Side-chain changes in a nanobody against a fungal N-terminal domain-containing protein

The target is the Fungal N-terminal domain-containing protein of the Colletotrichum gloeosporioides species complex.

Target sequence: MEVVGAVSSFIAISQALVAGRHIVNVLRDIPKIGSELQSLDFEIQSLASAVKAAEKQQYISRGRQAESLDLKLAKERLEKTVEGLQNLHRRVTRTDEDGNVKARKTRCLFLQKDLADCRDKIRDARDTLHLVLMNMNLEETTCVERHPQKDVHKC

Starting nanobody, numbered sequentially rather than by an antibody scheme: EVQLVESGGGLVQAGGSLRLSCAASGRTFSIRDMGWFRQAPGKERTFVARINLPFGITYYADSVKGRFTISRDNAKNTVYLQMNSLKPEDTAIYYCAAVGSDDYSGTFDYWGQGTQVTVSS

Co-folded model of the target and the binder:
């Protein structure tokens, strides 16, 4: 498997997160991990929603100001989070003879911890992204109030 | 609706190489995985390789591991099968297939028409 280099757009990140939910279906029938799996699925969905909000915010701000350093760093963190989910998927899946994706038996011993670690990183990435988006909205609103006529792009 | 079109099949000598392509069109945002299957004359269709499009994770049948490589170009909605060290038993019609993103079963829902690969001694 090749590791995708940088996931550079919010659209690509969102698609990767939604696709990554497939691991929940693959692992569904493994005993003793149901709560970790349910929690991971919830956090993936929550992060995907936050990424869609960031996509919309970036579209609205297009052409008015350069991408902030905080937003760029948030993207880099999201890319690492997606890479972590990708690595988890690679470690815990295989195919059967018919090409159907199944759980890889040799990785089950640490699965609860791996799921919890991945979930926690996803939740942290979501929280960071929400904070960045909230700060961008405050800066944009403050800029418009101070410069209602011109120089809005300076903000 | 998704359409899959294979290309790159042909006649090649044993030990040679061939690269198959599969271009997806239509509602390509709705596909999650793509793969290759093959069917030799008089036999059932068998799995060759699968790739998860968002993550690039690859899976192979044991009979082709180390010789075949599946890859993707998401910008072109295209997957490739690089076939090296070909053997006469690799002779088959090769089918491209895709898994829909809304299909929780994870089975291949979309199929191409196939491309013939013939490996001669």
């Amino acid at each position: 498997m090749e590791v995708v280099g940088a996931v550079s757009s919010f659209i690509a990140i969102s698609q990767a997160l939604v696709a990554g939910r497939h691991i929940v279906n693959v692992l569904r029938d493994i005993p003793k991990i149901g709560s970790e799996l349910q929690s991971l699925d919830f956090e993936i969905q929550s992060l995907a929603s936050a990424v869609k909000a960031a996509e919309k915010q970036q579209y609205i701000s297009r052409g008015r100001q350069a991408e902030s350093l905080d937003l760029k760093l948030a993207k880099e963190r999201l890319e690492k989070t997606v890479e972590g989910l990708q690595n988890l998927h690679r470690r815990v899946t295989r195919t059967d003879e018919d090409g159907n994706v199944k759980a890889r038996k040799t990785r089950c011993l640490f699965l609860q911890k791996d799921l919890a670690d991945c979930r926690d990183k996803i939740r942290d990435a979501r929280d960071t992204l929400h904070l960045v988006l909230m700060n961008m909205n405050l800066e944009e609103t403050t800029c418009v109030e101070r410069h209602p006529q011109k120089d809005v792009h300076k903000c | 609706e998704v359409q899959l079109v294979e290309s790159g099949g042909g006649l090649v000598q044993a030990g040679g190489s061939l690269r198959l392509s599969c271009a997806a069109s239509g509602r390509t945002f709705s596909i999650r995985d793509m793969g290759w299957f093959r069917q030799a004359p008089g036999k059932e269709r068998t799995f060759v390789a699968r790739i998860n499009l968002p993550f690039g994770i690859t899976y192979y049948a044991d009979s082709v591991k180390g010789r075949f490589t599946i890859s993707r170009d998401n910008a072109k909605n295209t997957v490739y099968l690089q076939m090296n060290s070909l053997k006469p038993e690799d002779t088959a019609i090769y089918y491209c297939a895709a898994v829909g993103s809304d299909d929780y079963s994870g089975t291949f829902d979309y199929w191409g028409q196939g491309t013939q690969v013939t490996v001669s001694s």

Every structure and binding outcome here comes from computation, and none has been measured.

1. What happens when the nanobody takes Y59W in CDR2 and Y104F in CDR3? Prediction: It is expected to bind worse, so the starting design stays. Y59 hydrogen-bonds to target H89 and T93 and lies against target T93, R94, T95 and V101. Tryptophan covers similar ground but loses the bond to H89. F104 meets target N25 as the tyrosine did, and binder F55 adds a contact with target V82. The lost bond may be the cost, but the two changes cannot be separated.

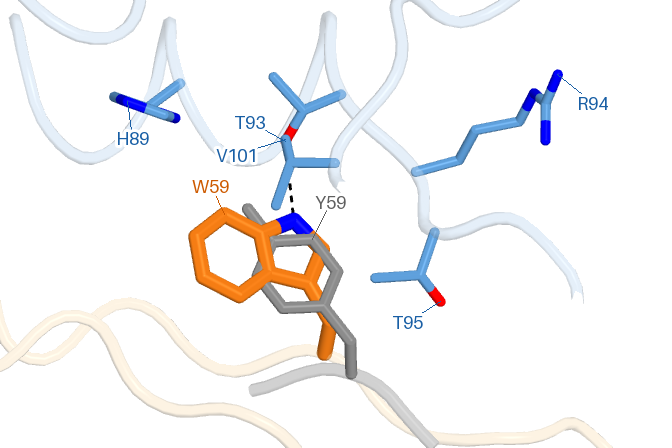
Y59W beside target H89, T93, R94, T95 and V101, with the old side chain gray, the new one orange and target residues blue. Here and below, any dashes link polar atoms that lie close in one sampled model; the text goes by what most predictions agree on, which may be fewer bonds.

2. How does R50S in CDR2 fare? Prediction: Computed binding is far weaker, and the change is dropped. R50 hydrogen-bonds to the backbone of target G99 and rests against target V101. With serine, the nanobody cannot be placed reliably on the target, probably because so short a side chain reaches neither partner.

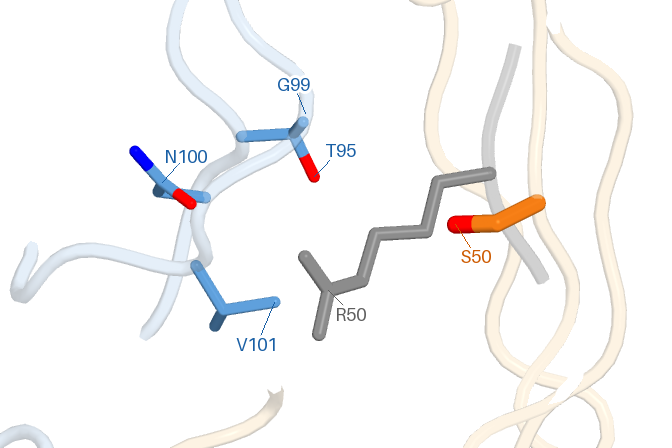
R50S with target T95, G99, N100 and V101.

3. What does G56I in CDR2 do? Prediction: Modelled binding is about the same, and glycine stays. G56 grazes target E2 and Q86, while isoleucine only brushes target R90, so the added bulk finds little to hold. Elsewhere, binder R32 loses its hydrogen bond and packing with target H22, and binder Y59 loses its bond to target H89. That last bond alone therefore seems unlikely to explain round 1.

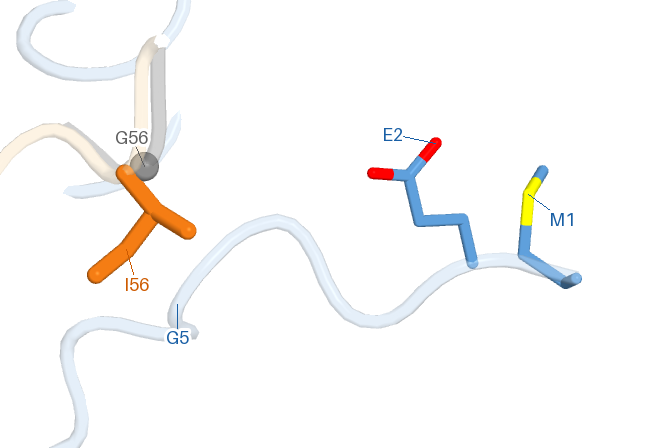
G56I with target M1, E2 and G5.

4. What is the effect of R50K in CDR2? Prediction: The variant is expected to bind far worse and is set aside. Arginine's contacts with target G99 and V101 give way to an uncertain binding arrangement. Lysine is also positive, so charge seems insufficient. The site probably relies on arginine's longer reach and flat, hydrogen-bonding guanidinium group.

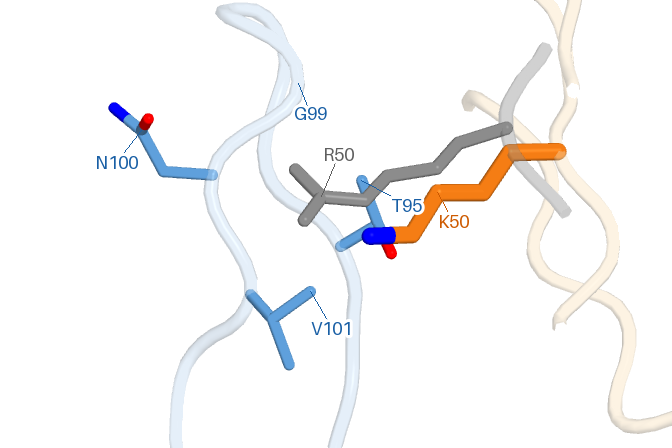
R50K near target T95, G99, N100 and V101.

5. What follows from Y104R in CDR3? Prediction: Computed affinity hardly moves, and tyrosine stays. Y104 leans on target N25, whereas arginine finds no lasting partner. Binder R32 also lets go of target H22 again. Neither contact appears decisive in this design.

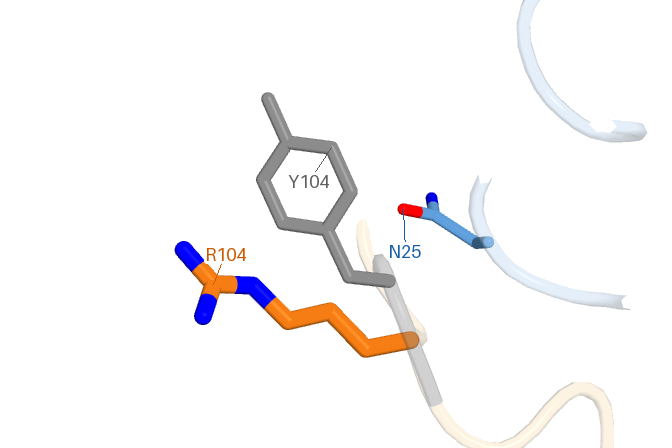
Y104R beside target N25.

6. What if CDR2 carries R50K and G56K together? Prediction: The pair is expected to hurt greatly and is not kept. The model no longer settles on a complex, where before R50 held target G99 and V101 and G56 skimmed target E2 and Q86. R50K was enough to cause this in round 4, so little can be learned about G56K.

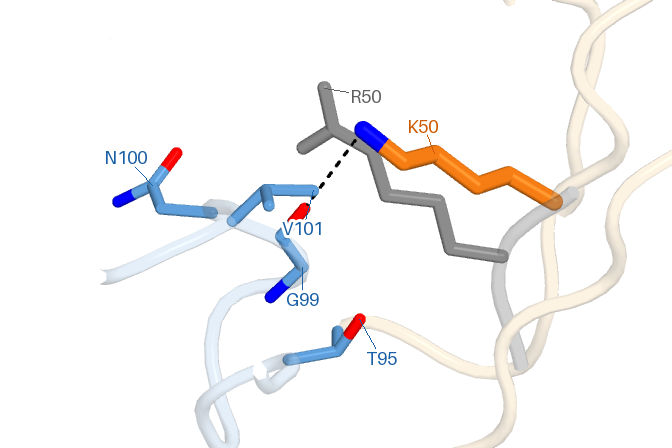
R50K with target T95, G99, N100 and V101 around it.

7. How do R50N and P54Y, both in CDR2, compare with the best design so far? Prediction: They are far inferior by the score and are dropped. P54 sits against A16 and A19 on a target helix, a compact ring on small side chains, while R50 bonds to target G99. The variant has no dependable placement. Tyrosine might crowd the helix, but losing the arginine could account for the whole result.

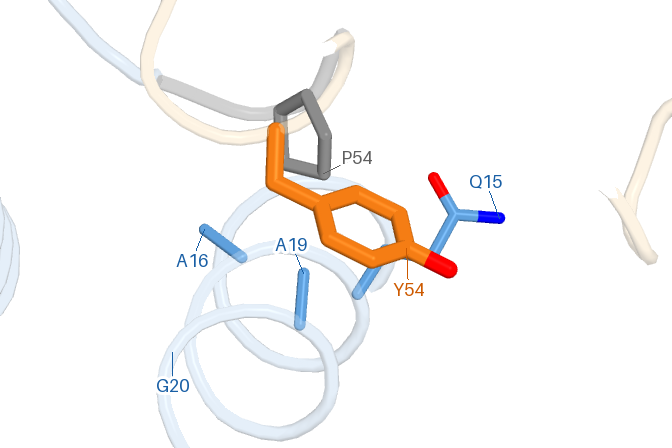
P54Y laid onto the earlier design's pose, with target Q15, A16, A19 and G20.

8. What does F55E in CDR2 do? Prediction: Modelled affinity is much lower, so phenylalanine stays. F55 nestles among the target's helical residues A16, G20, L85, Q86 and H89, and its backbone hydrogen-bonds to Q86. Glutamate yields no trustworthy complex. A likely reason is that it removes the ring's broad contact and puts a charge on a largely nonpolar patch, where shedding water is costly.

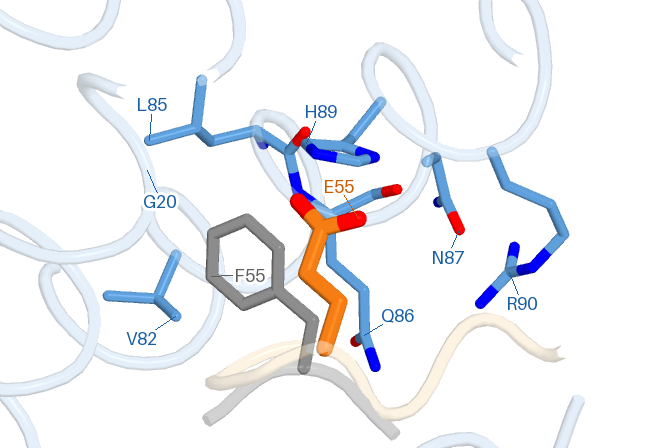
F55E laid onto the earlier design's pose, with target G20, V82, L85, Q86 and H89.

9. What comes of Y59F in CDR2 with F108N in CDR3? Prediction: Computed binding is much weaker, and neither change is kept. Phenylalanine lacks the hydroxyl available to Y59 for bonding to target H89 and T93. Asparagine replaces a ring that only brushes target G99 but might support CDR3. The variant's position on the target is uncertain, and either change could be responsible.

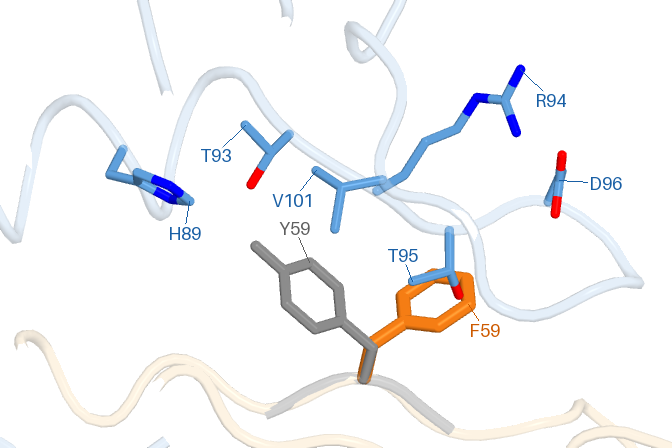
Y59F laid onto the earlier design's pose, with target H89, T93, R94, T95 and V101.

10. How does the design respond to G106L and F108V in CDR3? Prediction: It is expected to bind far worse, and the pair is discarded. G106 and F108 make only glancing contact with target N100 and G99, respectively, yet the variant cannot be placed with confidence. Such light contacts do not explain the loss. Crowding or an altered loop shape is possible.

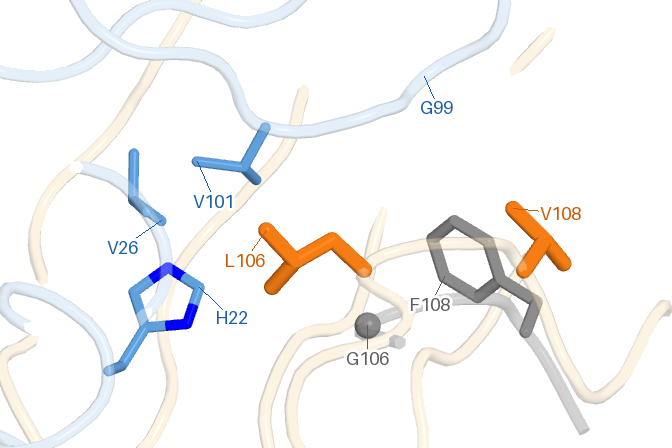
G106L and F108V with target H22, V26, G99 and V101.

11. What about R32Y in CDR1 with I57L in CDR2? Prediction: Modelled affinity is far lower, so the starting design remains the best design so far. R32 hydrogen-bonds to and lies against target H22, and I57 rests on target Q86, H89 and R90. No reliable complex emerges for the variant. Tyrosine removes a charge and leucine moves a side-chain branch, but this round alone cannot say which matters.

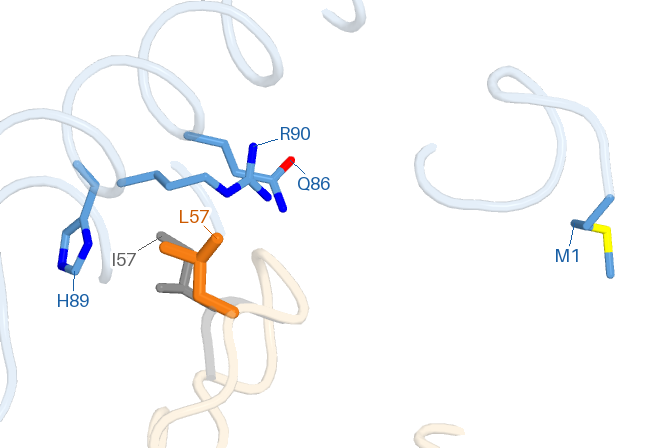
I57L with target M1, Q86, H89 and R90.

12. What happens with F55L and Y59L in CDR2? Prediction: These changes are expected to hurt badly and are dropped. F55 bridges the target helices around A16 and L85, while Y59 covers the target strand at T93 to T95. With leucines, the binding arrangement is unresolved. Nonpolar character apparently cannot replace the ring at one or both positions.

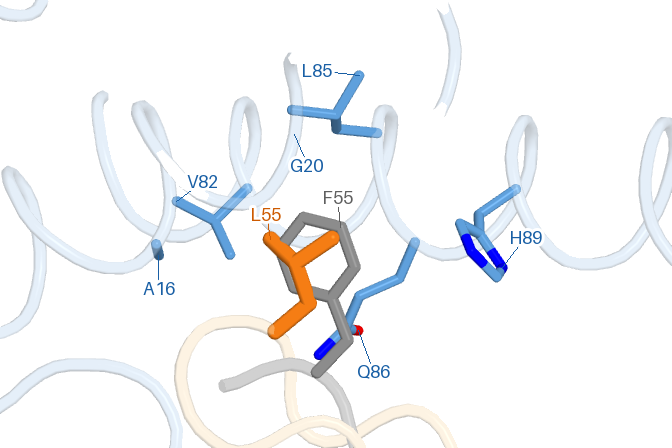
F55L among target A16, G20, V82, L85, Q86 and H89.

13. How does D103N in CDR3 fare? Prediction: Computed binding is stronger, and this becomes the best design so far. Neither aspartate nor asparagine keeps in touch with the target. However, binder F55 gains contact with target A19, and binder Y104 with target H22. Removing a negative charge with little change in size may act indirectly, perhaps by letting the loop settle differently.

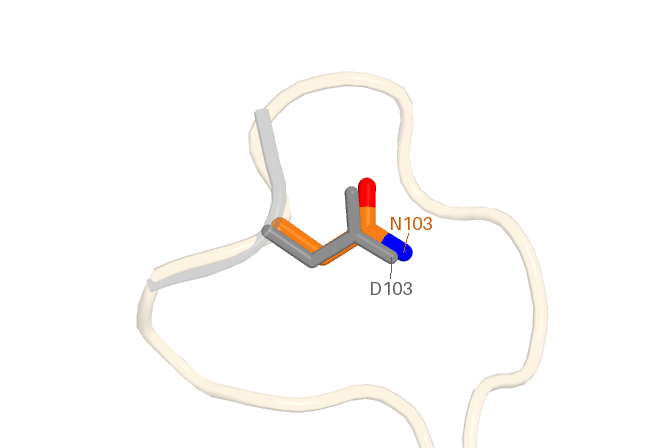
D103N, with no target residue near enough to be drawn.

14. With N103 in place, what does F29S in CDR1 do? Prediction: Modelled affinity is essentially unchanged, and the change is not kept. Neither side chain makes a persistent contact with the target, which may be why trading a large ring for a small polar group matters so little.

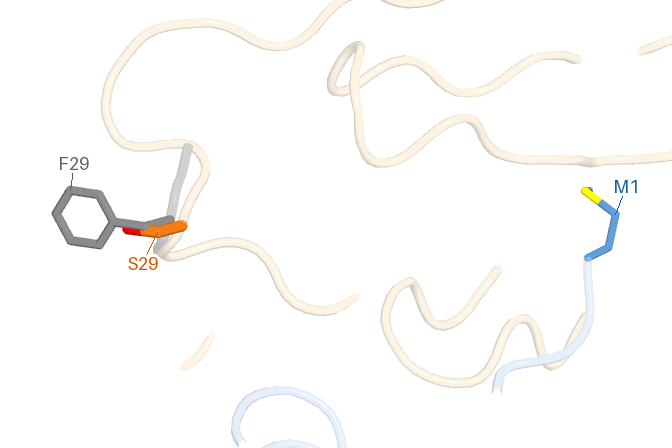
F29S with target M1.

15. What is the effect of R50P in CDR2? Prediction: The variant is far inferior by the score, and arginine stays. The complex in which R50 engages target G99 and V101 is no longer convincingly modelled. Proline cannot donate the hydrogen bond and may strain the binder's backbone. As with the other replacements here, the missing arginine side chain is the simplest explanation.

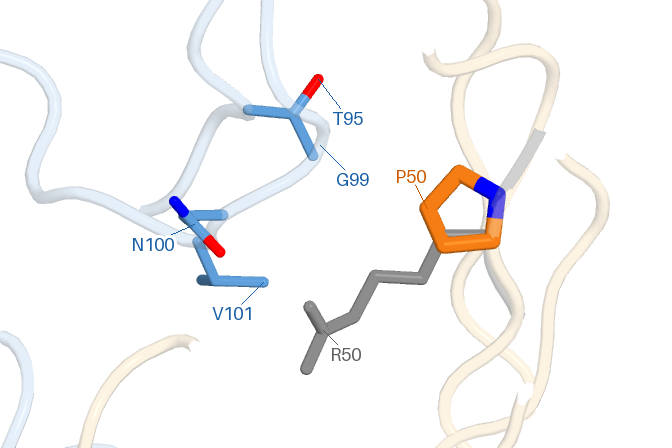
R50P laid onto the earlier design's pose, with target T95, G99, N100 and V101.

16. What comes of L53V in CDR2 with G106S in CDR3? Prediction: Computed binding is about level, and neither change is carried forward. Position 53 has no lasting target contact with either residue. Where G106 only skims target N100, serine presses against it and hydrogen-bonds to the backbone of target V101. Binder P54 also reaches target Q15. The extra contacts bring no clear gain, perhaps because the new bond merely replaces bonds to water.

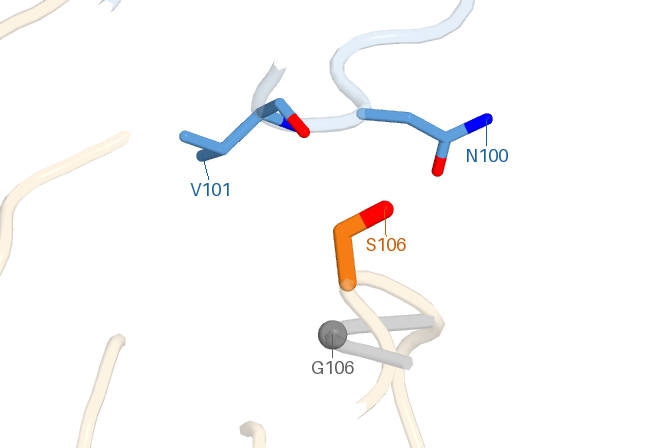
G106S beside target N100 and V101.

17. What does R32Y in CDR1 do as a single change? Prediction: It is expected to help, and it joins N103 in the best design so far. Arginine's hydrogen bond to target H22 is lost, but tyrosine lies against both H22 and target A19. Binder P54 gains contact with target Q15, and binder Y104 with target R21. This helix face may suit a neutral residue better than a positive one. The result also points to I57L as the problem in round 11, although that design lacked N103.

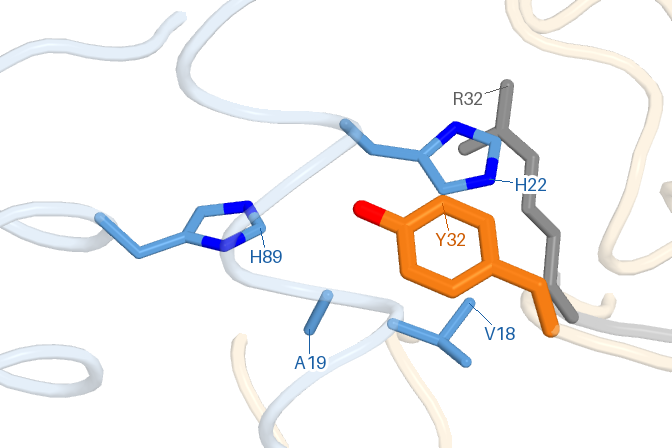
R32Y with target V18, A19, H22 and H89.

18. How do F29L and Y32N in CDR1 fare together? Prediction: Modelled affinity is higher, and both changes are kept. F29 by now grazes target Q15, and leucine lightly touches both Q15 and target I11. N32 keeps the contact with target H22 but gives up target A19. Binder N52 gains contact with target H89, and binder P54 regains target A16. Smaller side chains may let CDR2 sit closer, though neither change can be credited alone. Since tyrosine and asparagine both serve at position 32, neutrality may matter more than a ring.

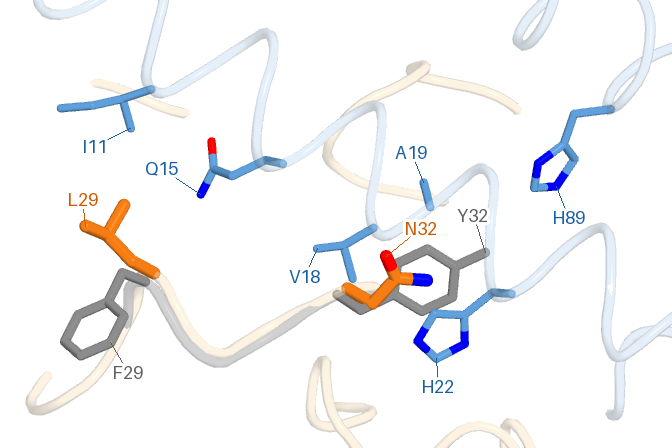
Y32N and F29L with target I11, Q15, V18, A19, H22 and H89.

The best design overall comes from round 18. It carries F29L, R32N and D103N relative to the start and is predicted to bind far better, with a confidently modelled interface.

Final sequence: EVQLVESGGGLVQAGGSLRLSCAASGRTLSINDMGWFRQAPGKERTFVARINLPFGITYYADSVKGRFTISRDNAKNTVYLQMNSLKPEDTAIYYCAAVGSDNYSGTFDYWGQGTQVTVSS

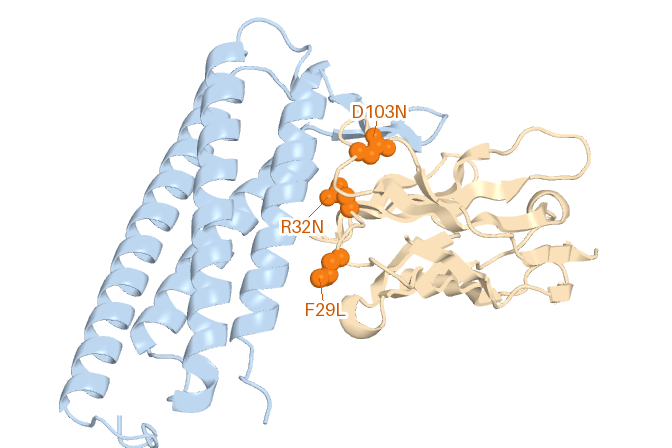
The whole final complex, with the target pale blue, the binder pale orange and the side chains that differ from the start as orange spheres.

The predictions favor a binder that keeps its CDR2 core. They call for arginine at 50 to reach the target's G99 backbone and V101, and phenylalanine at 55 to sit between the target helices. Tyrosine at 59, bonding to target H89 and T93, and isoleucine at 57, against target Q86, H89 and R90, also appear preferred, though that evidence comes from paired changes. Around this core, binder P54 meets target Q15, A16 and A19, and binder Y104 meets target R21, H22 and N25. Binder F47 covers target T95, D98 and G99, binder N52 touches target H89, and the backbone of binder S101 bonds to target H22, but these positions are untested.

The predicted gains lie at the edges of the binder's interface, with neutral asparagine at 103 and an uncharged residue at 32, best as asparagine alongside leucine at 29. The predictions argue against replacing R50, even with lysine, and against putting a negative charge at 55 or exchanging both CDR2 aromatic rings for leucine. They also suggest caution at F108, since both pairs that alter it are expected to bind far worse.